Scientist: What surface of the target does this binder cover?

Colleague: It covers the exposed edge of a beta sheet, the end of a neighboring helix and the surrounding loops on a NUDIX domain-containing protein from Planomicrobium sp. YIM 101495. Every structure and outcome here is a computed prediction, not a measurement.

Scientist: The target sequence is: MRNDKEEGDDQLSYREQLRQRVGQAPLLLVKATVAVLDKRHRILLVKREQDAEWNIPEGFMELKETAEETGQRIVFTLAGLKLGELGLLGVYSGEQYYTVSEQGEATYPVILNFVSKDIKEIPNEPQHTEAIEARFFPLDQLPAETAQLANEVIQQYGPAFF

The starting design, an 83-residue minibinder, is: SPDPADRKPQYLKLAVRKLPDGYEAFIYLISEDGDITSIRYIRARSIEEALEKFRGVVAYFESEYGIELPPEVEREFEEKLRR

A model of the two together, with the target as the first chain:
């Protein structure tokens, strides 16, 4: 029997591995968002099959990557776009971002809000994703069902996007 | 003001991957100006299923954006699936 790194399971995200060990206890985790802007000053939002809302690309930081790499990976995974440079807009944290999953798992995220205008080539091969669509929206024509996090980032940092 | 360059057809870029048990693709809608408008993802277990889902994506793009995509897009997609 090999050493058990299997209980940490290589297939699980870092957050999932921690949950196996701590259950529902509150975790302090790093999350990134990325405001991806194109040359026409439109912002990328993503929609998952199970969601009614469009949201800014977001996801948790994994071990062995930088925060910038987290943002690049999230956008590549959700929208199939490779990004170059990211800039840090600011950080959200504290009680107002506290979340509890349906399983009762509490998280206090530290949210690193990035911006990128540096869209690289379209990749030759996709990755599996649960997003059904990614779309660029004019900043003054966001969809009616835009998630609260996306609205907050756009309202607060929109003047700084360019 | 009307721009004659805007009369060029919009087009798709396709990223396709063959899996042990099927296929997946990102389908990128590119505007006449070369900008990405929308990106859709599909997963299928066979070429027939992939083509059916692709036709759904094309119909969705045409309806949602009021456009007409070139009829060649399905043949191009099928060629990538069979590659």
């Amino acid at each position: 029997m090999r050493n058990d790194k299997e209980e940490g399971d290589d297939q699980l995200s870092y957050r999932e591995q921690l949950r196996q060990r701590v259950g529902q206890a509150p975790l302090l985790l790093v999350k990134a968002t990325v405001a991806v802007l194109d040359k026409r000053h439109r912002i990328l939002l993503v929609k998952r099959e199970q969601d009614a809302e469009w949201n800014i690309p977001e996801g948790f930081m994994e071990l062995k990557e930088t925060a910038e790499e987290t943002g690049q990976r999230i956008v590549f995974t959700l929208a199939g776009l490779k990004l170059g440079e990211l800039g840090l807009l600011g950080v959200y944290s504290g009680e107002q971002y506290y979340t509890v999953s349906e399983q009762g798992e509490a998280t206090y995220p530290v949210i690193l809000n990035f911006v990128s205008k540096d869209i690289k080539e379209i990749p030759n091969e996709p990755q599996h994703t649960e997003a059904i669509e990614a779309r660029f929206f004019p900043l003054d024509q966001l969809p009616a069902e835009t998630a609260q996090l996306a609205n907050e980032v756009i309202q607060q940092y929109g003047p700084a996007f360019f | 003001s009307p721009d004659p360059a805007d009369r060029k057809p919009q087009y798709l870029k396709l990223a396709v991957r063959k899996l042990p048990d099927g296929y997946e693709a990102f389908i990128y809608l590119i505007s006449e100006d070369g900008d990405i408008t929308s990106i859709r993802y599909i997963r299928a277990r066979s070429i027939e299923e992939a083509l059916e889902k692709f036709r759904g994506v094309v119909a969705y793009f045409e309806s949602e954006y009021g456009i007409e995509l070139p009829p060649e897009v399905e043949r191009e997609f099928e060629e990538k699936l069979r590659r």

The first round mutates the binder with Tyr65Phe. What does that tyrosine touch, and what happens?

Colleague: Tyr65, in the binder's first helix, lies against target Arg135 and hydrogen-bonds to it. The mutation ranks better and is kept. Phenylalanine still rests against the arginine, which suggests that the ring is the useful part and the hydroxyl is dispensable.

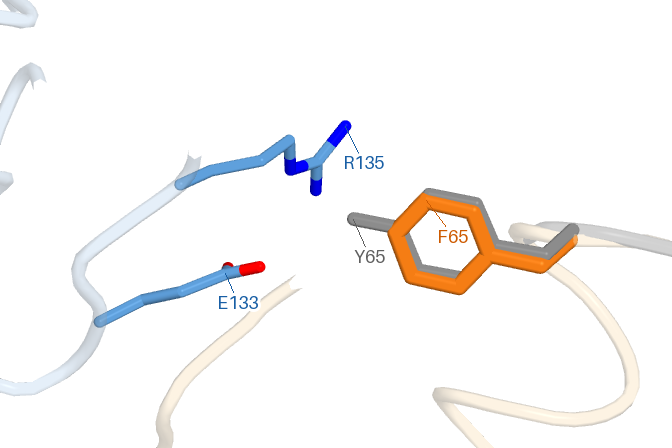
Tyr65Phe beside target Glu133 and Arg135, with the old side chain gray, the new one orange and target residues blue. Only one of the repeated predictions is pictured each time, with dashes for its possible hydrogen bonds; the text follows the consensus of the predictions, so the two can differ.

Scientist: What about Asp35Ser?

Colleague: Asp35 sits in a binder loop, where it leans on target Arg40 and forms a salt bridge with it. Predicted binding is stronger with serine, so it joins Phe65 in the best design so far. Serine keeps the contact and hydrogen-bonds to that arginine, while binder Tyr41 gains packing and a hydrogen bond with target His128. A small polar group may fit this spot better than a charged one.

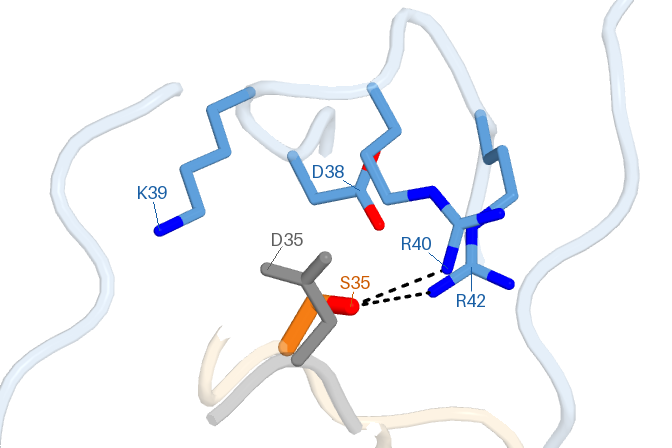
Asp35Ser with target Asp38, Lys39, Arg40 and Arg42.

Scientist: How does Phe65Met fare, given that the ring rests on target Arg135?

Colleague: It comes out behind in the prediction, and Phe65 stays. Methionine also touches Arg135, but the binder's own Arg40 loses a salt bridge to target Glu133. A flat, rigid ring probably supports the arginine better than a flexible chain does.

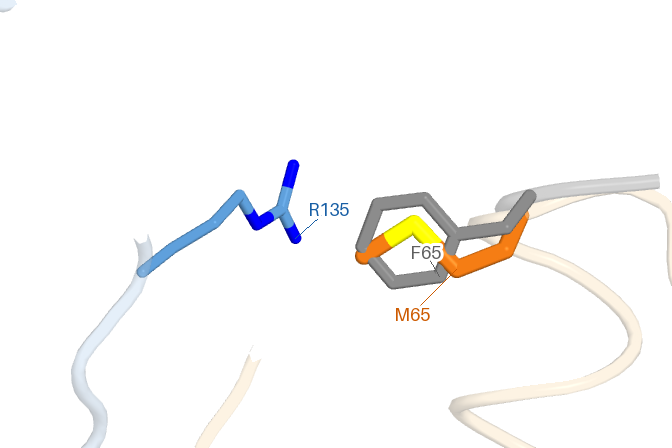
Phe65Met next to target Arg135.

Scientist: And Gly22Ser?

Colleague: Gly22 is in a binder loop and has no lasting contact with the target. The mutation is predicted to be neutral and is not kept. Serine makes no steady contact either. Binder Glu24 and Arg43 gain hydrogen bonds to target His128, without evident benefit.

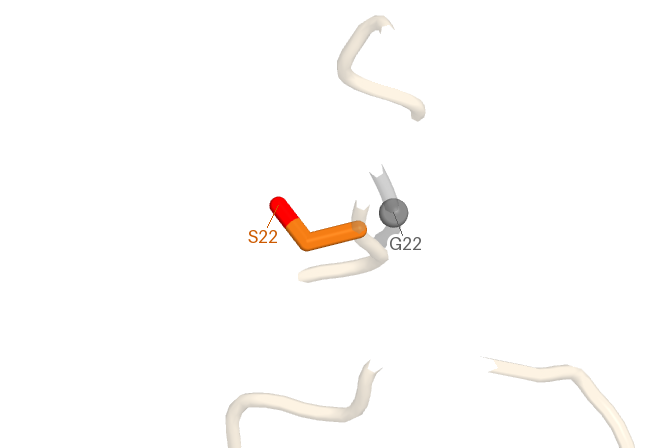
Gly22Ser, with no target residue near enough to draw.

Scientist: What does Ile39Pro do?

Colleague: Ile39, in the binder's third strand, nestles against target Ala79, Leu81 and Ala134, and its backbone hydrogen-bonds to that of Ala134. Proline ranks far worse, so isoleucine stays. The new residue still touches Ala79 and Ala134, but the Leu81 contact and the backbone bond are gone, and binder Ser38 swaps its bond to target Glu133 for one to the Ala134 backbone. Proline has no amide hydrogen to donate, so it likely disrupts the pairing between binder and target strands.

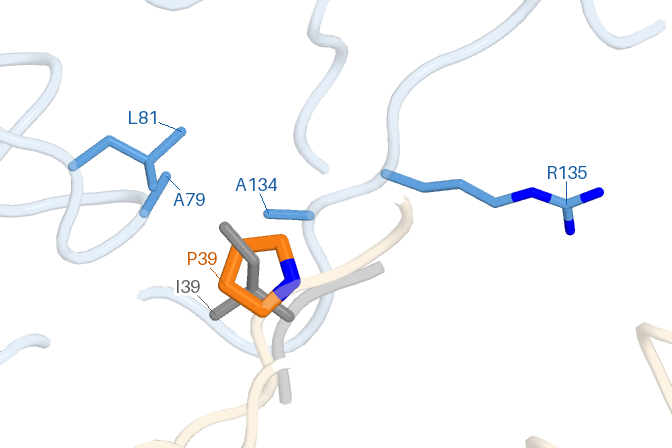
Ile39Pro among target Ala79, Leu81, Ala134 and Arg135.

Scientist: Binder Glu24, in the second strand, lies against target Pro126. What happens with Glu24Gln?

Colleague: The ranking is about the same, and the mutation is set aside. Glutamine lies against Pro126 too, so that contact seems not to need a negative charge.

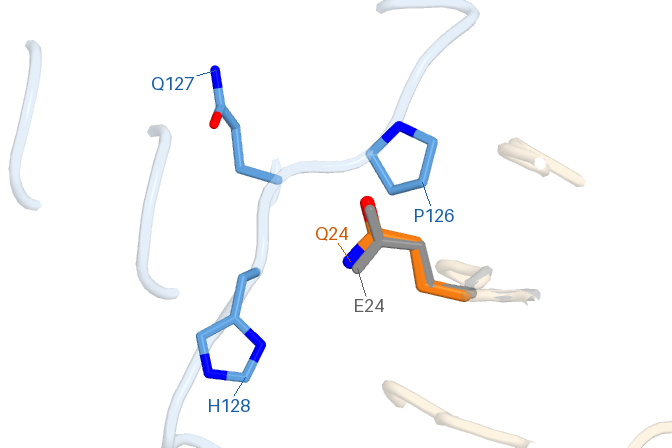
Glu24Gln beside target Pro126, Gln127 and His128.

Scientist: And if Glu24Arg reverses the charge at that same Pro126 contact?

Colleague: Predicted binding is essentially unchanged, so Glu24 remains. Arginine only grazes Pro126, and binder Tyr41 loses its hydrogen bond to target His128. The position appears fairly indifferent to charge.

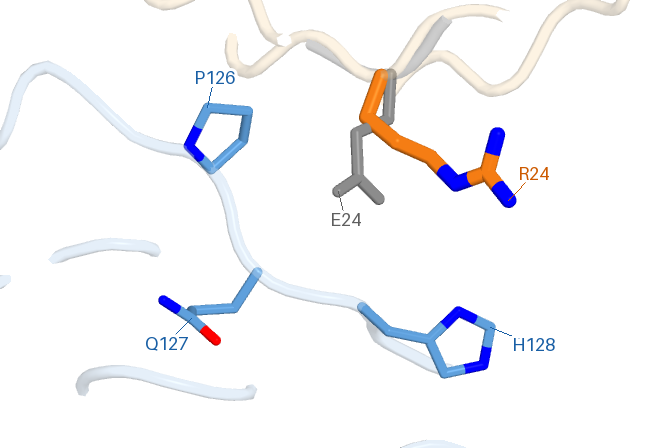
Glu24Arg beside target Pro126, Gln127 and His128.

Scientist: The next round combines Glu24Asn + Ser35Glu + Phe65Ala. How does it go?

Colleague: Beforehand, Glu24 touches target Pro126, Ser35 hydrogen-bonds to target Arg40, and Phe65 rests on target Arg135. The combination comes out far behind in the prediction and is dropped. Asn24 merely brushes the target loop from Pro126 to His128. Glu35 touches target Lys39 but sits near the like charge of target Asp38. Ala65 has no steady contact, and binder Glu64 also stops packing against Arg135. Repulsion and the missing ring are both plausible causes, but this round cannot separate the three mutations.

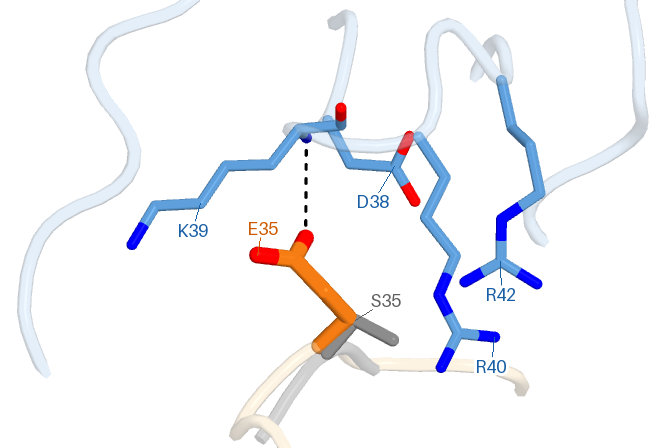
Ser35Glu with target Asp38, Lys39, Arg40 and Arg42.

Scientist: What about Asp6Glu?

Colleague: Asp6, in the loop at the binder's N-terminus, forms a salt bridge with target Arg40. The variant ranks about level and is not carried forward. Glutamate has no stable contact with the target, so that bridge probably contributes little.

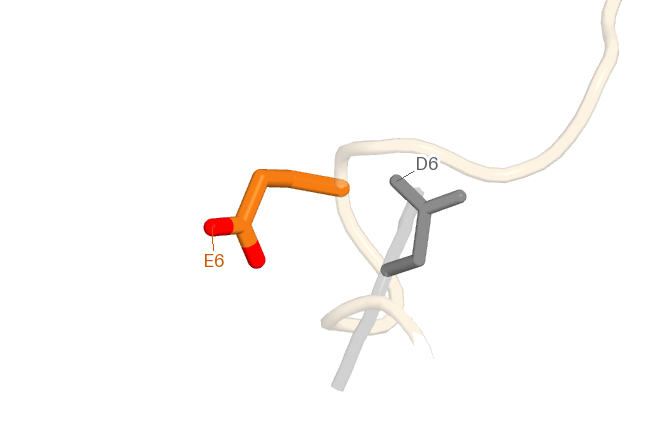
Asp6Glu, with the old binder laid onto the new pose and no target residue close enough to draw.

Scientist: How does Ala15Val + Glu24Val + Glu32Ala turn out?

Colleague: Ala15, in the binder's first strand, touches target Glu125, Glu24 touches target Pro126, and loop residue Glu32 has no regular partner on the target. The set is predicted to be beneficial, and all three enter the best design so far. Val15 now meets target Asn124 and Pro126, Val24 meets Pro126 and Gln127, and Ala32 still has no steady contact. Binder Tyr41 gains packing and a hydrogen bond to the backbone at target Ala79, while binder Phe26 and Ile39 lose touch with that alanine, and binder Asp33 loses its salt bridge to target Arg40. Valines suit strands and may give Pro126 a better nonpolar surface, though no single mutation can take the credit.

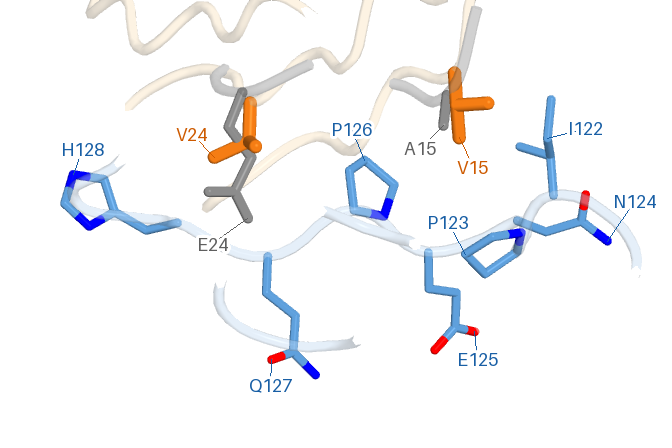
Ala15Val and Glu24Val along the target stretch from Ile122 to His128.

Scientist: What does Glu64Asp change?

Colleague: Glu64, in the binder's first helix, both lies along target Arg135 and forms a salt bridge with it. Predicted binding is weaker with aspartate, so glutamate stays. The salt bridge survives but the packing does not, and binder Val24 and Phe26 lose contact with target Gln127. Side-chain length seems to matter here, since the charge is the same.

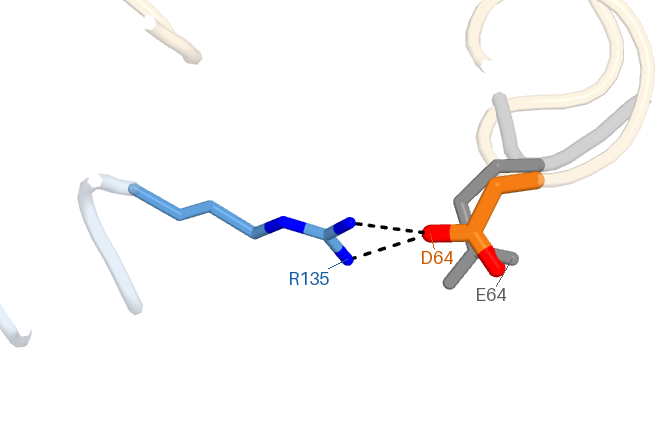
Glu64Asp next to target Arg135.

Scientist: And Asp3Glu?

Colleague: Asp3, in the binder's N-terminal loop, sits against target Arg40 in a salt bridge. The prediction hardly moves, and Asp3 is retained. Glutamate makes no lasting contact, and binder Thr37 loses a hydrogen bond to target Arg42. This bridge also looks expendable, as bridges exposed to water often are.

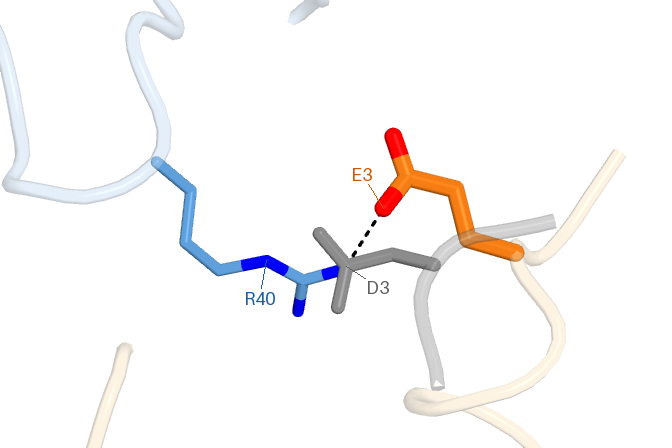
Asp3Glu with target Arg40.

Scientist: What comes of Asp3Ala + Ile39Val + Arg43Leu?

Colleague: Asp3 has that bridge to target Arg40, Ile39 touches target Leu81 and Ala134, and Arg43, in the binder's third strand, contacts and hydrogen-bonds to target His128. The trio ranks worse and is discarded. Ala3 has no steady contact, Val39 keeps the backbone bond to Ala134 but loses the side-chain packing, and Leu43 touches His128 without a hydrogen bond. Since losing the Asp3 bridge is tolerated in the previous round, the other two mutations are likelier causes, though neither is isolated.

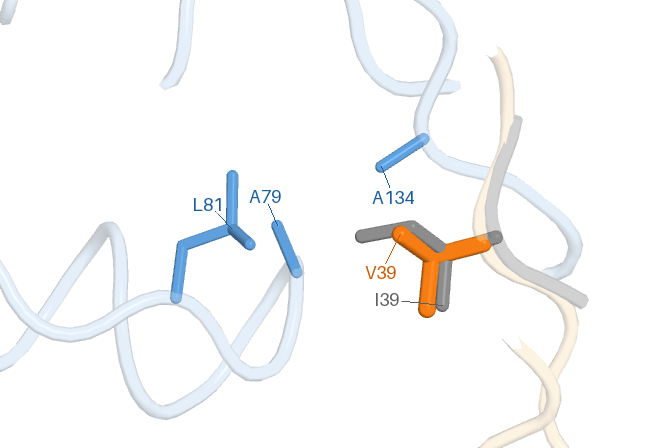
Ile39Val among target Ala79, Leu81 and Ala134.

Scientist: Asp6Glu comes up again, now on the design with Val15, Val24 and Ala32. What happens there?

Colleague: Asp6 still pairs with target Arg40 in that design. The mutation is again predicted to be neutral and is left out. Glutamate once more has no steady contact, which supports the idea that this bridge matters little.

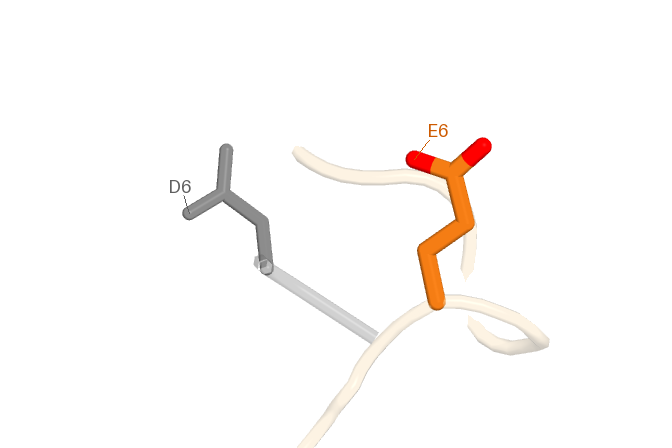
Asp6Glu, with the old binder overlaid on the new pose and no target residue within drawing range.

Scientist: How about Ile36Glu + Ser38Leu + Arg40Ile?

Colleague: Binder Ile36, just before the third strand, rests against target Ile122 and Phe136, and its backbone hydrogen-bonds to target Arg42. In the strand, Ser38 hydrogen-bonds to target Glu133, while binder Arg40 forms a salt bridge with Glu133 and touches target Ile132. Predicted binding is far weaker, and none of these is kept. The variant cannot be placed reliably on the target, so there are no new contacts to explain the result. Putting a charge on a nonpolar patch and removing partners of Glu133 could each contribute.

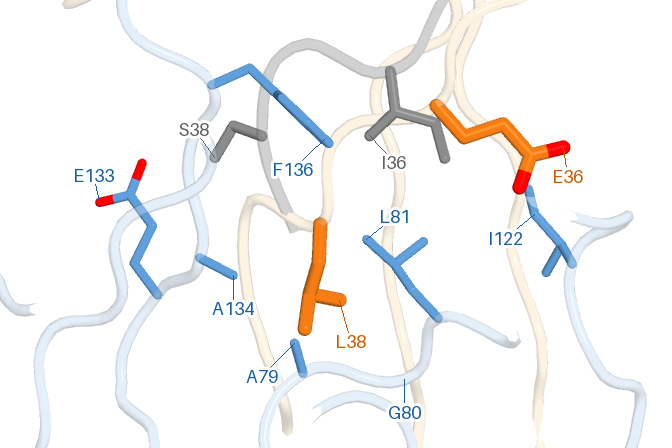
Ile36Glu and Ser38Leu, with the variant laid onto the earlier design's pose, near target residues including Leu81, Ile122, Glu133 and Phe136.

Scientist: And Ala5Glu + Thr37Val + Ile39Thr?

Colleague: Ala5, in the binder's N-terminal loop, only skims target Arg40. Thr37, in the third strand, hydrogen-bonds to target Arg42 and pairs backbone to backbone with target Phe136, and Ile39 lies against target Leu81 and Ala134. The set is predicted to be strongly deleterious and is rejected. Glu5 has no steady contact, Val37 loses the Arg42 bond, and Thr39 trades its packing for a hydrogen bond to the backbone of target Ala79. The backbone pairing survives at both strand positions, so it is apparently not enough by itself. Lost nonpolar packing at position 39 would fit the proline and valine variants too, but the blame cannot be assigned here.

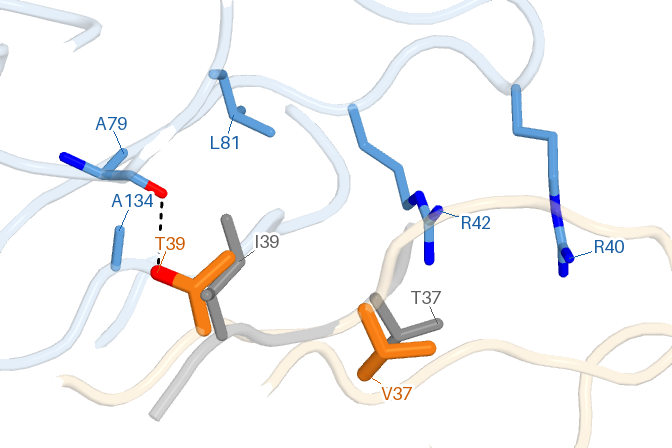
Ile39Thr and Thr37Val with target Arg40, Arg42, Ala79, Leu81 and Ala134.

Scientist: Which design is best overall?

Colleague: The one carrying Ala15Val + Glu24Val + Glu32Ala + Asp35Ser + Tyr65Phe. It ranks far better than the start, and its interface is predicted with confidence. Its sequence is: SPDPADRKPQYLKLVVRKLPDGYVAFIYLISADGSITSIRYIRARSIEEALEKFRGVVAYFESEFGIELPPEVEREFEEKLRR

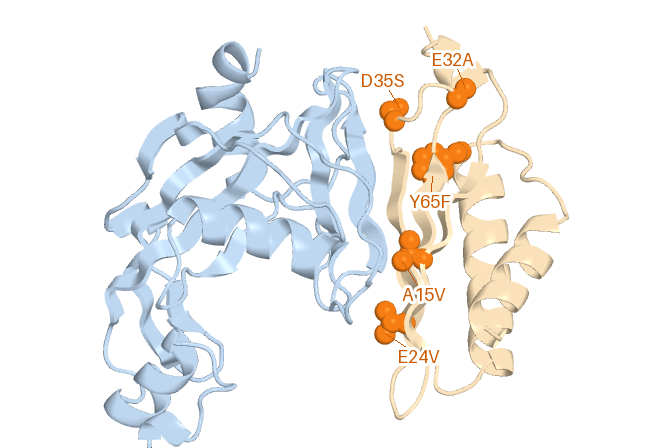
The whole final complex, with the target pale blue, the binder pale orange and side chains that differ from the start as orange spheres.

Scientist: So what does this target want from a binder?

Colleague: The predictions favor a strand that pairs with the target's sheet edge, joining binder positions 37 and 39 to target Phe136 and Ala134, with isoleucine at 39 reaching target Leu81. Around it, the best design keeps nonpolar Ile36 against target Ile122 and Phe136, and offers Ser38, Arg40 and Tyr60 to target Glu133, although none of these is tested alone.

At target Arg135, the predictions favor phenylalanine at binder position 65 and the reach of glutamate at 64. Near target Arg40 they favor a small, polar serine at 35. Valines at 15 and 24 appear to suit the loop around target Pro126, with the caveat that they arrive together with Ala32.

Proline at 39 is the clearest thing to avoid, followed by methionine at 65 and aspartate at 64. The combined rounds also caution against a smaller or polar residue at 39, glutamate at 35 or 36, and removing the partners of target Glu133. Changing the charge at 24 or lengthening the aspartates at 3 and 6 makes little predicted difference.